The target is a type II toxin-antitoxin system RelE/ParE family toxin from Methanosarcinales.

Target sequence: MDIDNILECLTKITIDDLHSTSHFDIRVTQRKNNLIQDANSIKLIILKDKPLGILKQDDKKFKLLYKLNDDYDLVVIISSSSNNPNLNSFNLVTYFIETSNKRKREE

Starting binder sequence: QSLLEMQYFKQADEYERLYSEYMDLRNNPAASGLSEKEVDAALKRAKAAYKASLDKLFAIVEALENQ

A model of the two together, with the target as the first chain:
């Protein structure tokens, strides 16, 4: 799946198409802060916000970058969970928050 | 709390650390004190390291999904 296809998929999927496991949910809860409280918060960002960037790690693995505020960004690692091109679903693999300074320097 | 779940948490932390180290070097190579040639080599090693760590994380996630 290429970057243009994943951008289009992300605009058309629903929350049921974003799968989080118990271990991902536990990680978000253990690391929560005032910006990200649970896995649903991450899913809603993916569904509602346009990513600042997408990096293809391989054919099924992508890094999504979202703005949280002026000082912080959200990084989410996802994988495609289906070989069926008519089913667009993704697994949430991990996430972290990083300062926006790293994004600005990367440009 | 399986062993595999503990490995997931450790590997997710490791990936985040390696990615952050790569980005810090990329964004401010002068802080390393390395020559330009040494920086290029260090960046290649750091990039390979965080990508390999991501592959390990995905393998753990696939194993968890097959439990």
């Amino acid at each position: 799946m290429d970057i243009d296809n994943i951008l289009e998929c992300l605009t058309k999927i629903t929350i049921d198409d974003l799968h989080s496991t118990s271990h991902f949910d536990i990680r978000v809860t253990q690391r929560k802060n005032n910006l990200i409280q649970d896995a649903n918060s991450i899913k809603l960002i993916i569904l509602k916000d346009k990513p600042l960037g997408i990096l293809k790690q391989d054919d099924k693995k992508f890094k999504l970058l979202y703005k949280l505020n002026d000082d912080y960004d959200l990084v989410v690692i996802i994988s495609s969970s289906s070989n069926n091109p008519n089913l667009n679903s993704f697994n949430l693999v991990t996430y972290f928050i990083e300062t926006s300074n790293k994004r600005k320097r990367e440009e | 709390q399986s062993l595999l779940e503990m490995q997931y948490f450790k590997q997710a932390d490791e990936y985040e650390r390696l990615y952050s180290e790569y980005m810090d070097l990329r964004n401010n190579p002068a802080a390393s004190g390395l020559s330009e040639k040494e920086v290029d080599a260090a960046l290649k090693r750091a990039k390979a390291a965080y990508k390999a760590s991501l592959d390990k994380l995905f393998a753990i996630v696939e194993a968890l999904e097959n439990q």

All structures and outcomes here come from computer predictions, and none is measured.

Does a variant with F9D and R26K enhance predicted binding to the target? No, it is about the same, so the starting design stays. In the binder's first helix, Phe9 lies against the target's His23, Ile26 and Arg27, whereas Asp9 forms a salt bridge with that arginine. The charge pair may offset the lost packing. The binder's Lys26 only grazes the target's Arg105.

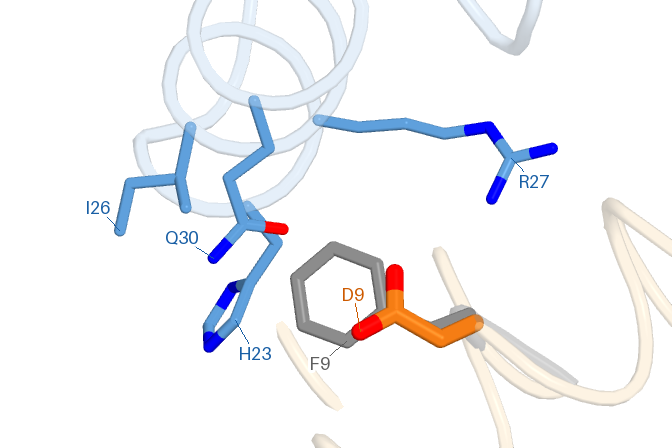
F9D beside the target's His23, Ile26 and Arg27, with the old side chain gray, the new one orange and target residues blue. Dashes in these pictures mark polar contacts in a single prediction; the text counts only contacts that most of the models share.

Would you expect F9L, E16Y, R26E and F58R to destabilise the complex? Yes, severely: the prediction finds no reliable binding arrangement. The binder gives up Glu16, which pairs with the target's Arg27 and Arg31. On its second helix, Phe58 had rested against the target's Lys61, Ile77, Ser79 and Val93, a partly greasy patch that seems ill suited to arginine. Either change could be responsible.

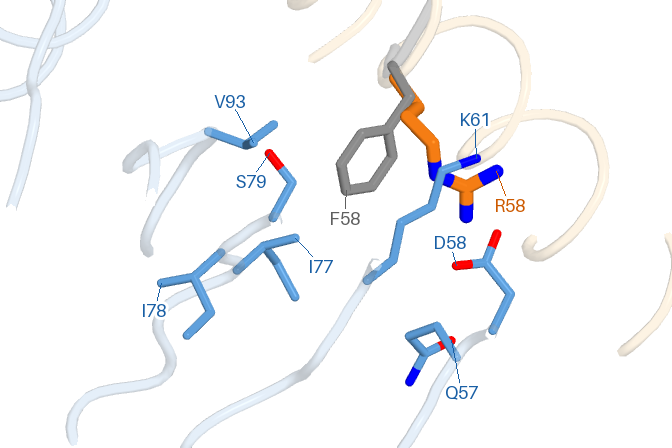
F58R, laid onto the earlier design's pose, near the target's Lys61, Ile77 and Val93.

How does R26Y with V61F stack up against the best design so far? Ahead on predicted binding, and both mutations are carried forward. The binder's Val61, on the second helix, scarcely reaches the target's Val93, but Phe61 spans Thr21, His23, Asn91 and Val93. Binder position 26 has no lasting contact before or after, so the larger ring filling spare room at 61 is the likelier cause.

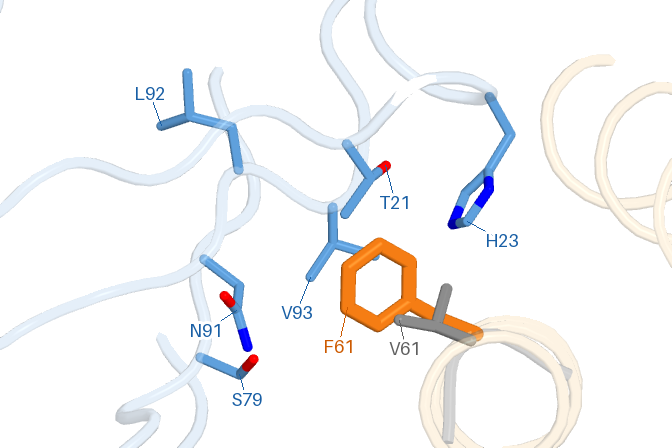
V61F among the target's Thr21, His23, Asn91 and Val93.

Is the predicted binding of Q1K with L64Q better, worse or a tie? Much worse, with no dependable model of the complex. The binder's Gln1 has no regular partner, while Leu64, late in the second helix, leans on the target's His23. A polar glutamine may cover that ring poorly, although the two mutations are not tested separately.

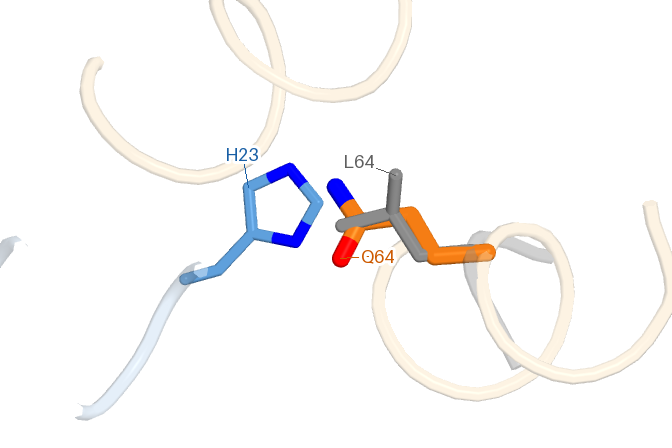
L64Q next to the target's His23.

Does N27H push predicted affinity up or down? Neither, it seems, and it is not adopted here. At the end of the binder's first helix, Asn27 hydrogen-bonds to the backbone of the target's Lys102. Histidine keeps that bond and also lies against the target's Lys102, Arg103 and Glu106. Such long, flexible side chains may offer little reward for extra contact.

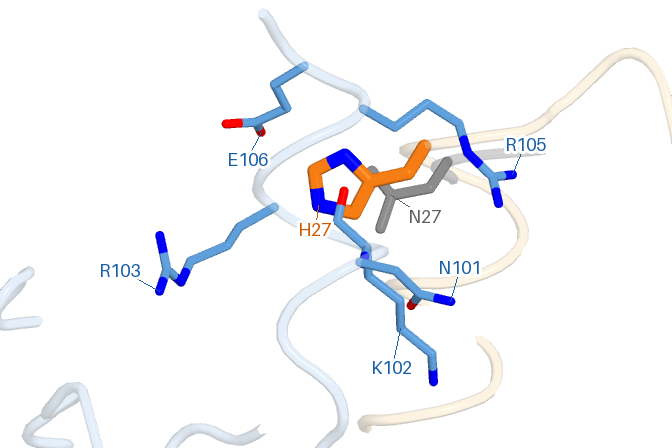
N27H near the target's Lys102, Arg103 and Glu106.

Does predicted binding get worse or better with Y8L and E16W? Far worse, and the binder has no convincing placement. Its Tyr8 had packed against the target's His23 and Arg27 and hydrogen-bonded to the backbone of Val93, a bond leucine's side chain cannot make. Tryptophan, in turn, cannot supply the salt bridges of the binder's Glu16. Both losses are plausible causes.

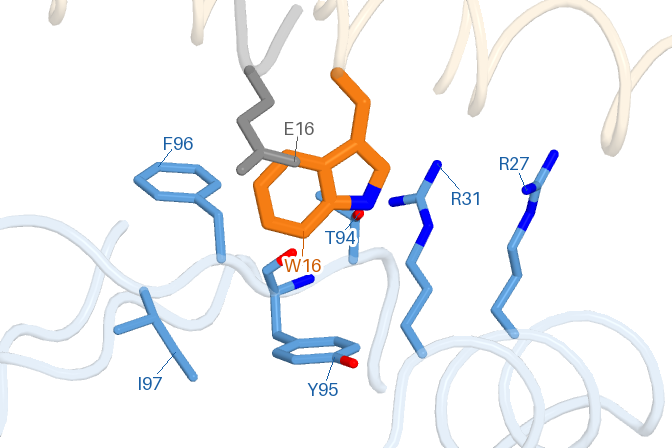
E16W beside the target's Arg27, Arg31 and Phe96.

Does Y26H enhance predicted binding? No, it is essentially unaltered, and the binder keeps Tyr26. Histidine settles against the target's Lys104, where tyrosine has no consistent contact. This position appears to lie at the margin of the interface, where one added touch matters little.

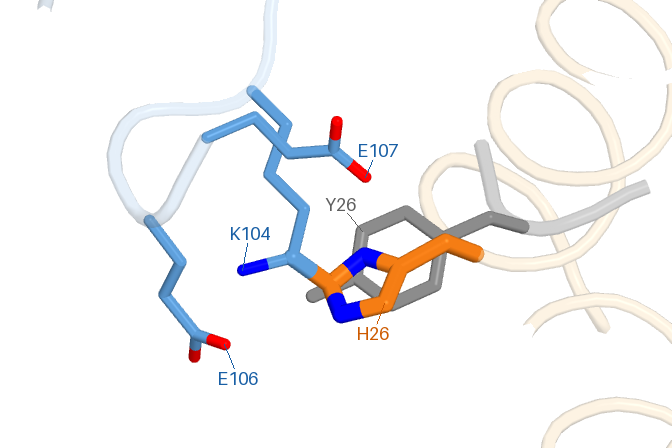
Y26H near the target's Lys104, Glu106 and Glu107.

Would you expect Q1M, F9L, N27H and D40E to destabilise the complex? No, it is predicted to be stabilised, and all four are carried forward. The binder's Leu9 touches the target's Ile26 and Arg27, as Phe9 did. Its His27 rests on the target's Lys102 and Arg103 without the backbone bond, Met1 brushes the target's Gln30, and Glu40 has no stable partner. The binder's Tyr8 also shifts from the target's Arg27 to Phe24. N27H alone was neutral, and no single mutation can be credited.

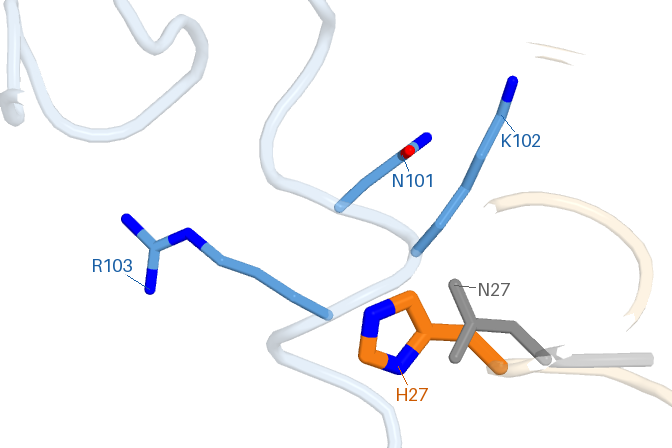
N27H beside the target's Asn101, Lys102 and Arg103.

How does Y19A compare with the best design so far? Roughly level in predicted binding, so Tyr19 stays. This residue of the binder's first helix covers the target's Lys63, Val75 and Phe96, while alanine reaches only Phe96. Meanwhile the binder's Tyr15 gains contact with the target's Thr94. The ring at 19 seems dispensable, perhaps because its neighbours adjust.

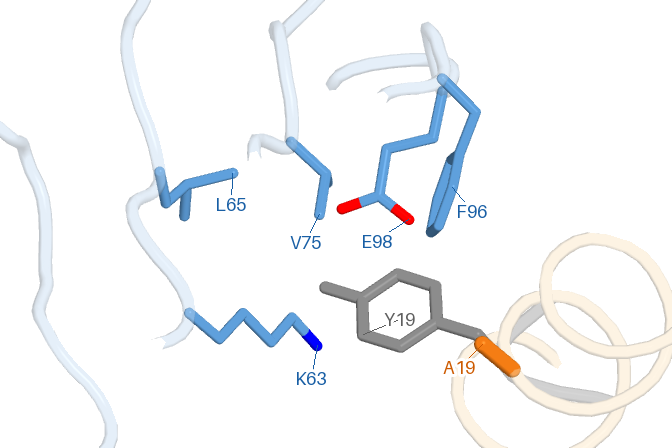
Y19A facing the target's Lys63, Val75 and Phe96.

Would you call L9F, S20H, H27N and F61V together better, worse or a tie? Much worse, by prediction. The binder's Val61 retains only a faint touch on the target's Val93, and His20 exchanges serine's hydrogen bond to the target's Glu98 for packing on Phe96. The binder's Phe9 and Asn27 recover their original contacts, but its Asp13 loses a salt bridge to the target's Arg31. The decline fits an important role for the binder's Phe61 without isolating it.

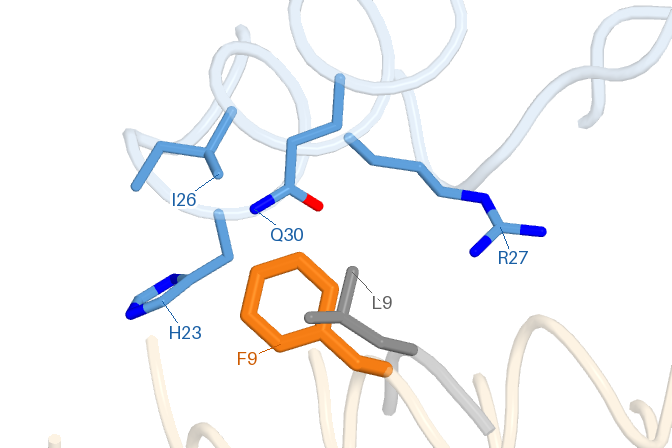
L9F against the target's His23, Ile26 and Arg27.

Do Y8F, E16Q, Y19P and S20I move predicted affinity up or down? Sharply down, leaving no trustworthy binding arrangement. The binder loses the Tyr8 hydroxyl, the likely link to the backbone of the target's Val93, along with the charge of Glu16 and the Ser20 bond to the target's Glu98. Proline may also distort the first helix, a risk that alanine at 19 does not carry.

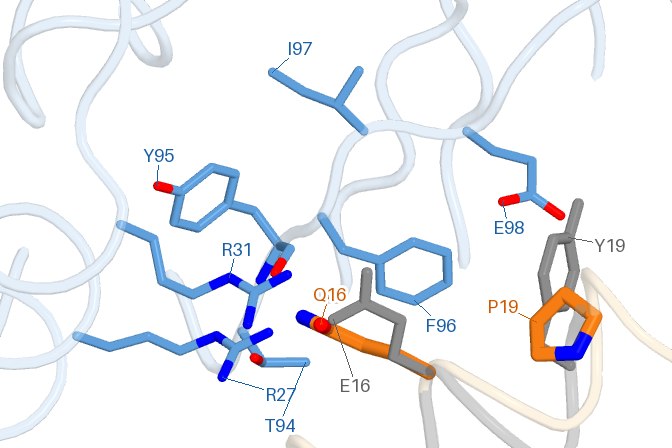
E16Q and Y19P, laid onto the earlier design's pose, near the target's Arg27, Arg31, Phe96 and Glu98.

Is binding expected to get worse or better with D13Q and Y19F? Much worse, and the modelled placement becomes unreliable. The binder's Asp13 forms salt bridges with the target's Arg27 and Arg31, which neutral glutamine cannot replace. Since binder position 19 tolerates even alanine, the lost charge is a stronger suspect than the missing tyrosine hydroxyl.

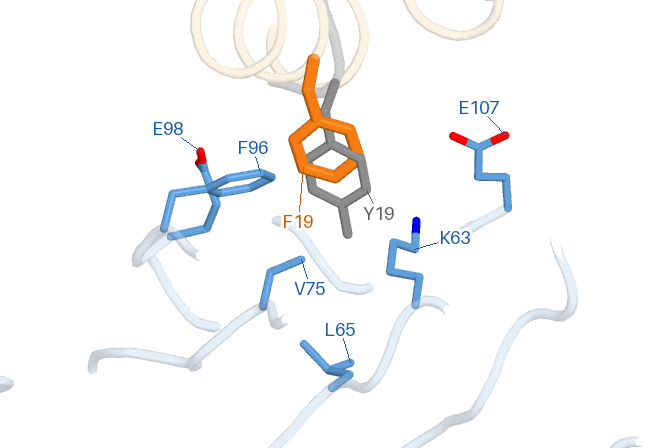
Y19F near the target's Lys63, Val75 and Phe96.

Do M23E and F58L enhance predicted binding? No, they reduce it. The binder's Met23 has no lasting contact in the best design so far, and Glu23 brings a negative charge close to the target's Glu98. The binder's Leu58 still meets the target's Lys61 and Val93 but misses Gln57 and Ile77, which phenylalanine reaches. Repulsion and thinner packing may both contribute.

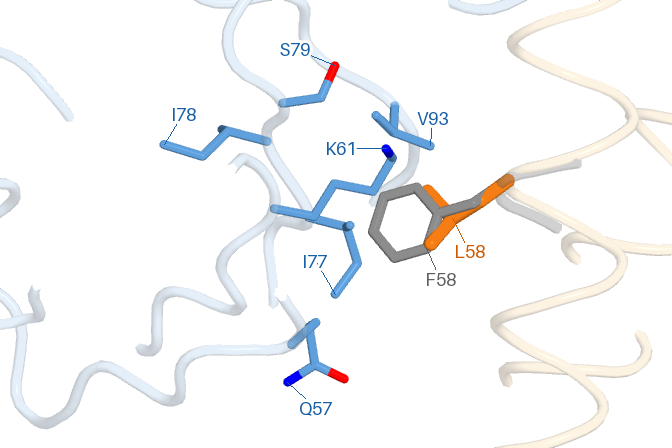
F58L among the target's Gln57, Lys61, Ile77 and Val93.

Would you expect Y8E, A12L, Y50H and E65D to destabilise the complex? Yes, greatly, with no credible arrangement predicted. Glutamate removes the binder's Tyr8 ring from the target's His23 and Phe24, and leucine may be too bulky where the binder's Ala12 sits against the target's Arg27. Tyr50 and Glu65, on the binder's second helix, only skim the target, so they seem less likely causes.

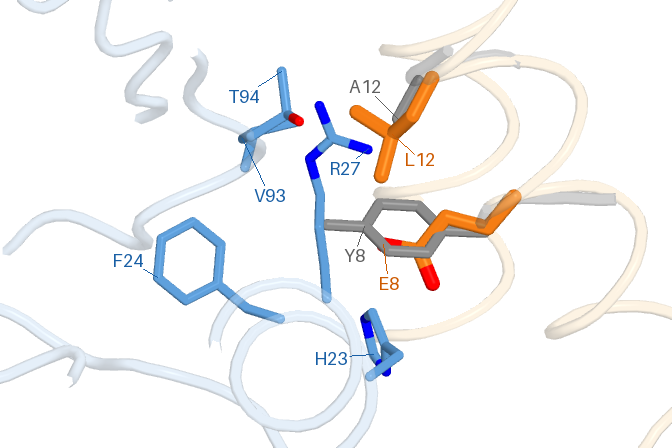
Y8E and A12L, laid onto the earlier design's pose, near the target's His23, Phe24, Arg27 and Val93.

Where does A12V with L54F stand against the best design so far? Far behind in predicted binding, with the binder's position left uncertain. Both mutations enlarge binder residues already touching the target: Ala12 meets Arg27, and Leu54, on the second helix, meets Gln57 and Ile77. Crowding at either site could explain the result. Valine also favours helices less than alanine does.

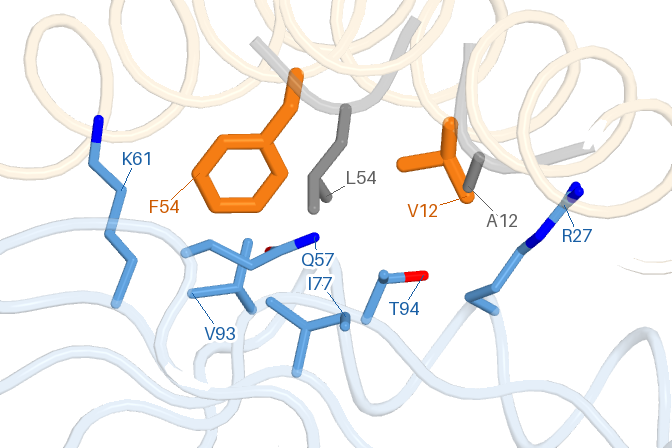
L54F and A12V near the target's Arg27, Gln57 and Ile77.

Is Y50K predicted to be better, worse or a tie? Better, and it is carried forward. On the binder's second helix, Tyr50 makes only glancing contact with the target's Leu55 and Lys63, and lysine makes no persistent contact. The gain belongs to this single mutation, but the contacts do not explain it.

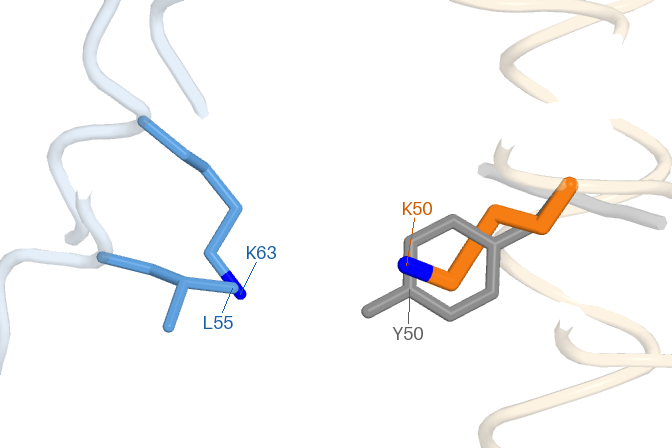
Y50K near the target's Leu55 and Lys63.

Do N28S and L64Y send predicted affinity up or down? A long way down, so neither is kept. Binder position 28, in a loop, has no regular target contact either way. The binder's Tyr64 still lies on the target's His23 and adds a hydrogen bond to Ser22, while its Tyr19 loses touch with the target's Val75. These small changes do not account for so large a drop.

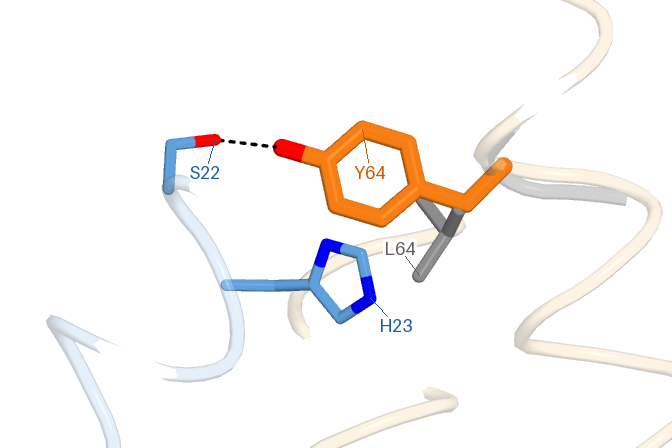
L64Y beside the target's Ser22 and His23.

The best design overall carries Q1M, F9L, R26Y, N27H, D40E, Y50K and V61F. It has a confidently modelled interface and is predicted to bind far better than the starting design.

Final binder sequence: MSLLEMQYLKQADEYERLYSEYMDLYHNPAASGLSEKEVEAALKRAKAAKKASLDKLFAIFEALENQ

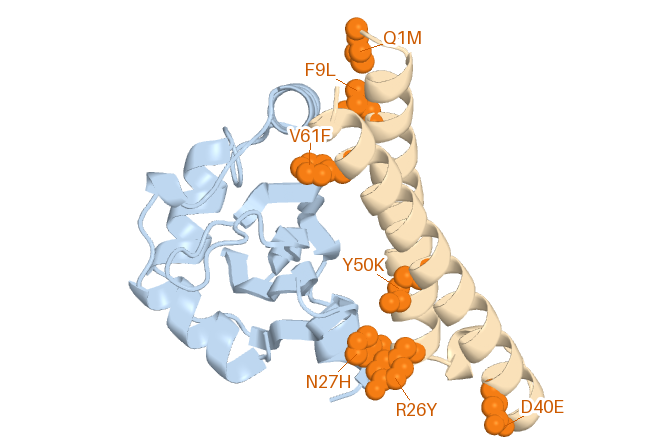
The whole final complex, with the target pale blue, the binder pale orange and side chains that differ from the start as orange spheres.

For this target, the predictions favour a first helix with acidic residues at binder positions 13 and 16, facing the target's Arg27 and Arg31. They also favour a small alanine at 12 and a tyrosine at 8, which combines ring packing with a bond to the backbone of the target's Val93. On the second helix, they favour phenylalanines at 58 and 61 around that same valine, with leucine at 54 against the target's Ile77 and at 64 against His23. Most of these preferences are inferred from combined mutations. Lysine at binder position 50 is favoured over tyrosine for unclear reasons, while positions 9, 19, 26 and 27 accept some variety.

The predictions argue against neutralising the binder's two acids, enlarging its residues 12 or 54, shrinking its two phenylalanines, replacing its Tyr8 or Leu64, or placing a negative charge beside the target's Glu98. Extra contacts at the edge of the interface do not by themselves improve predicted binding.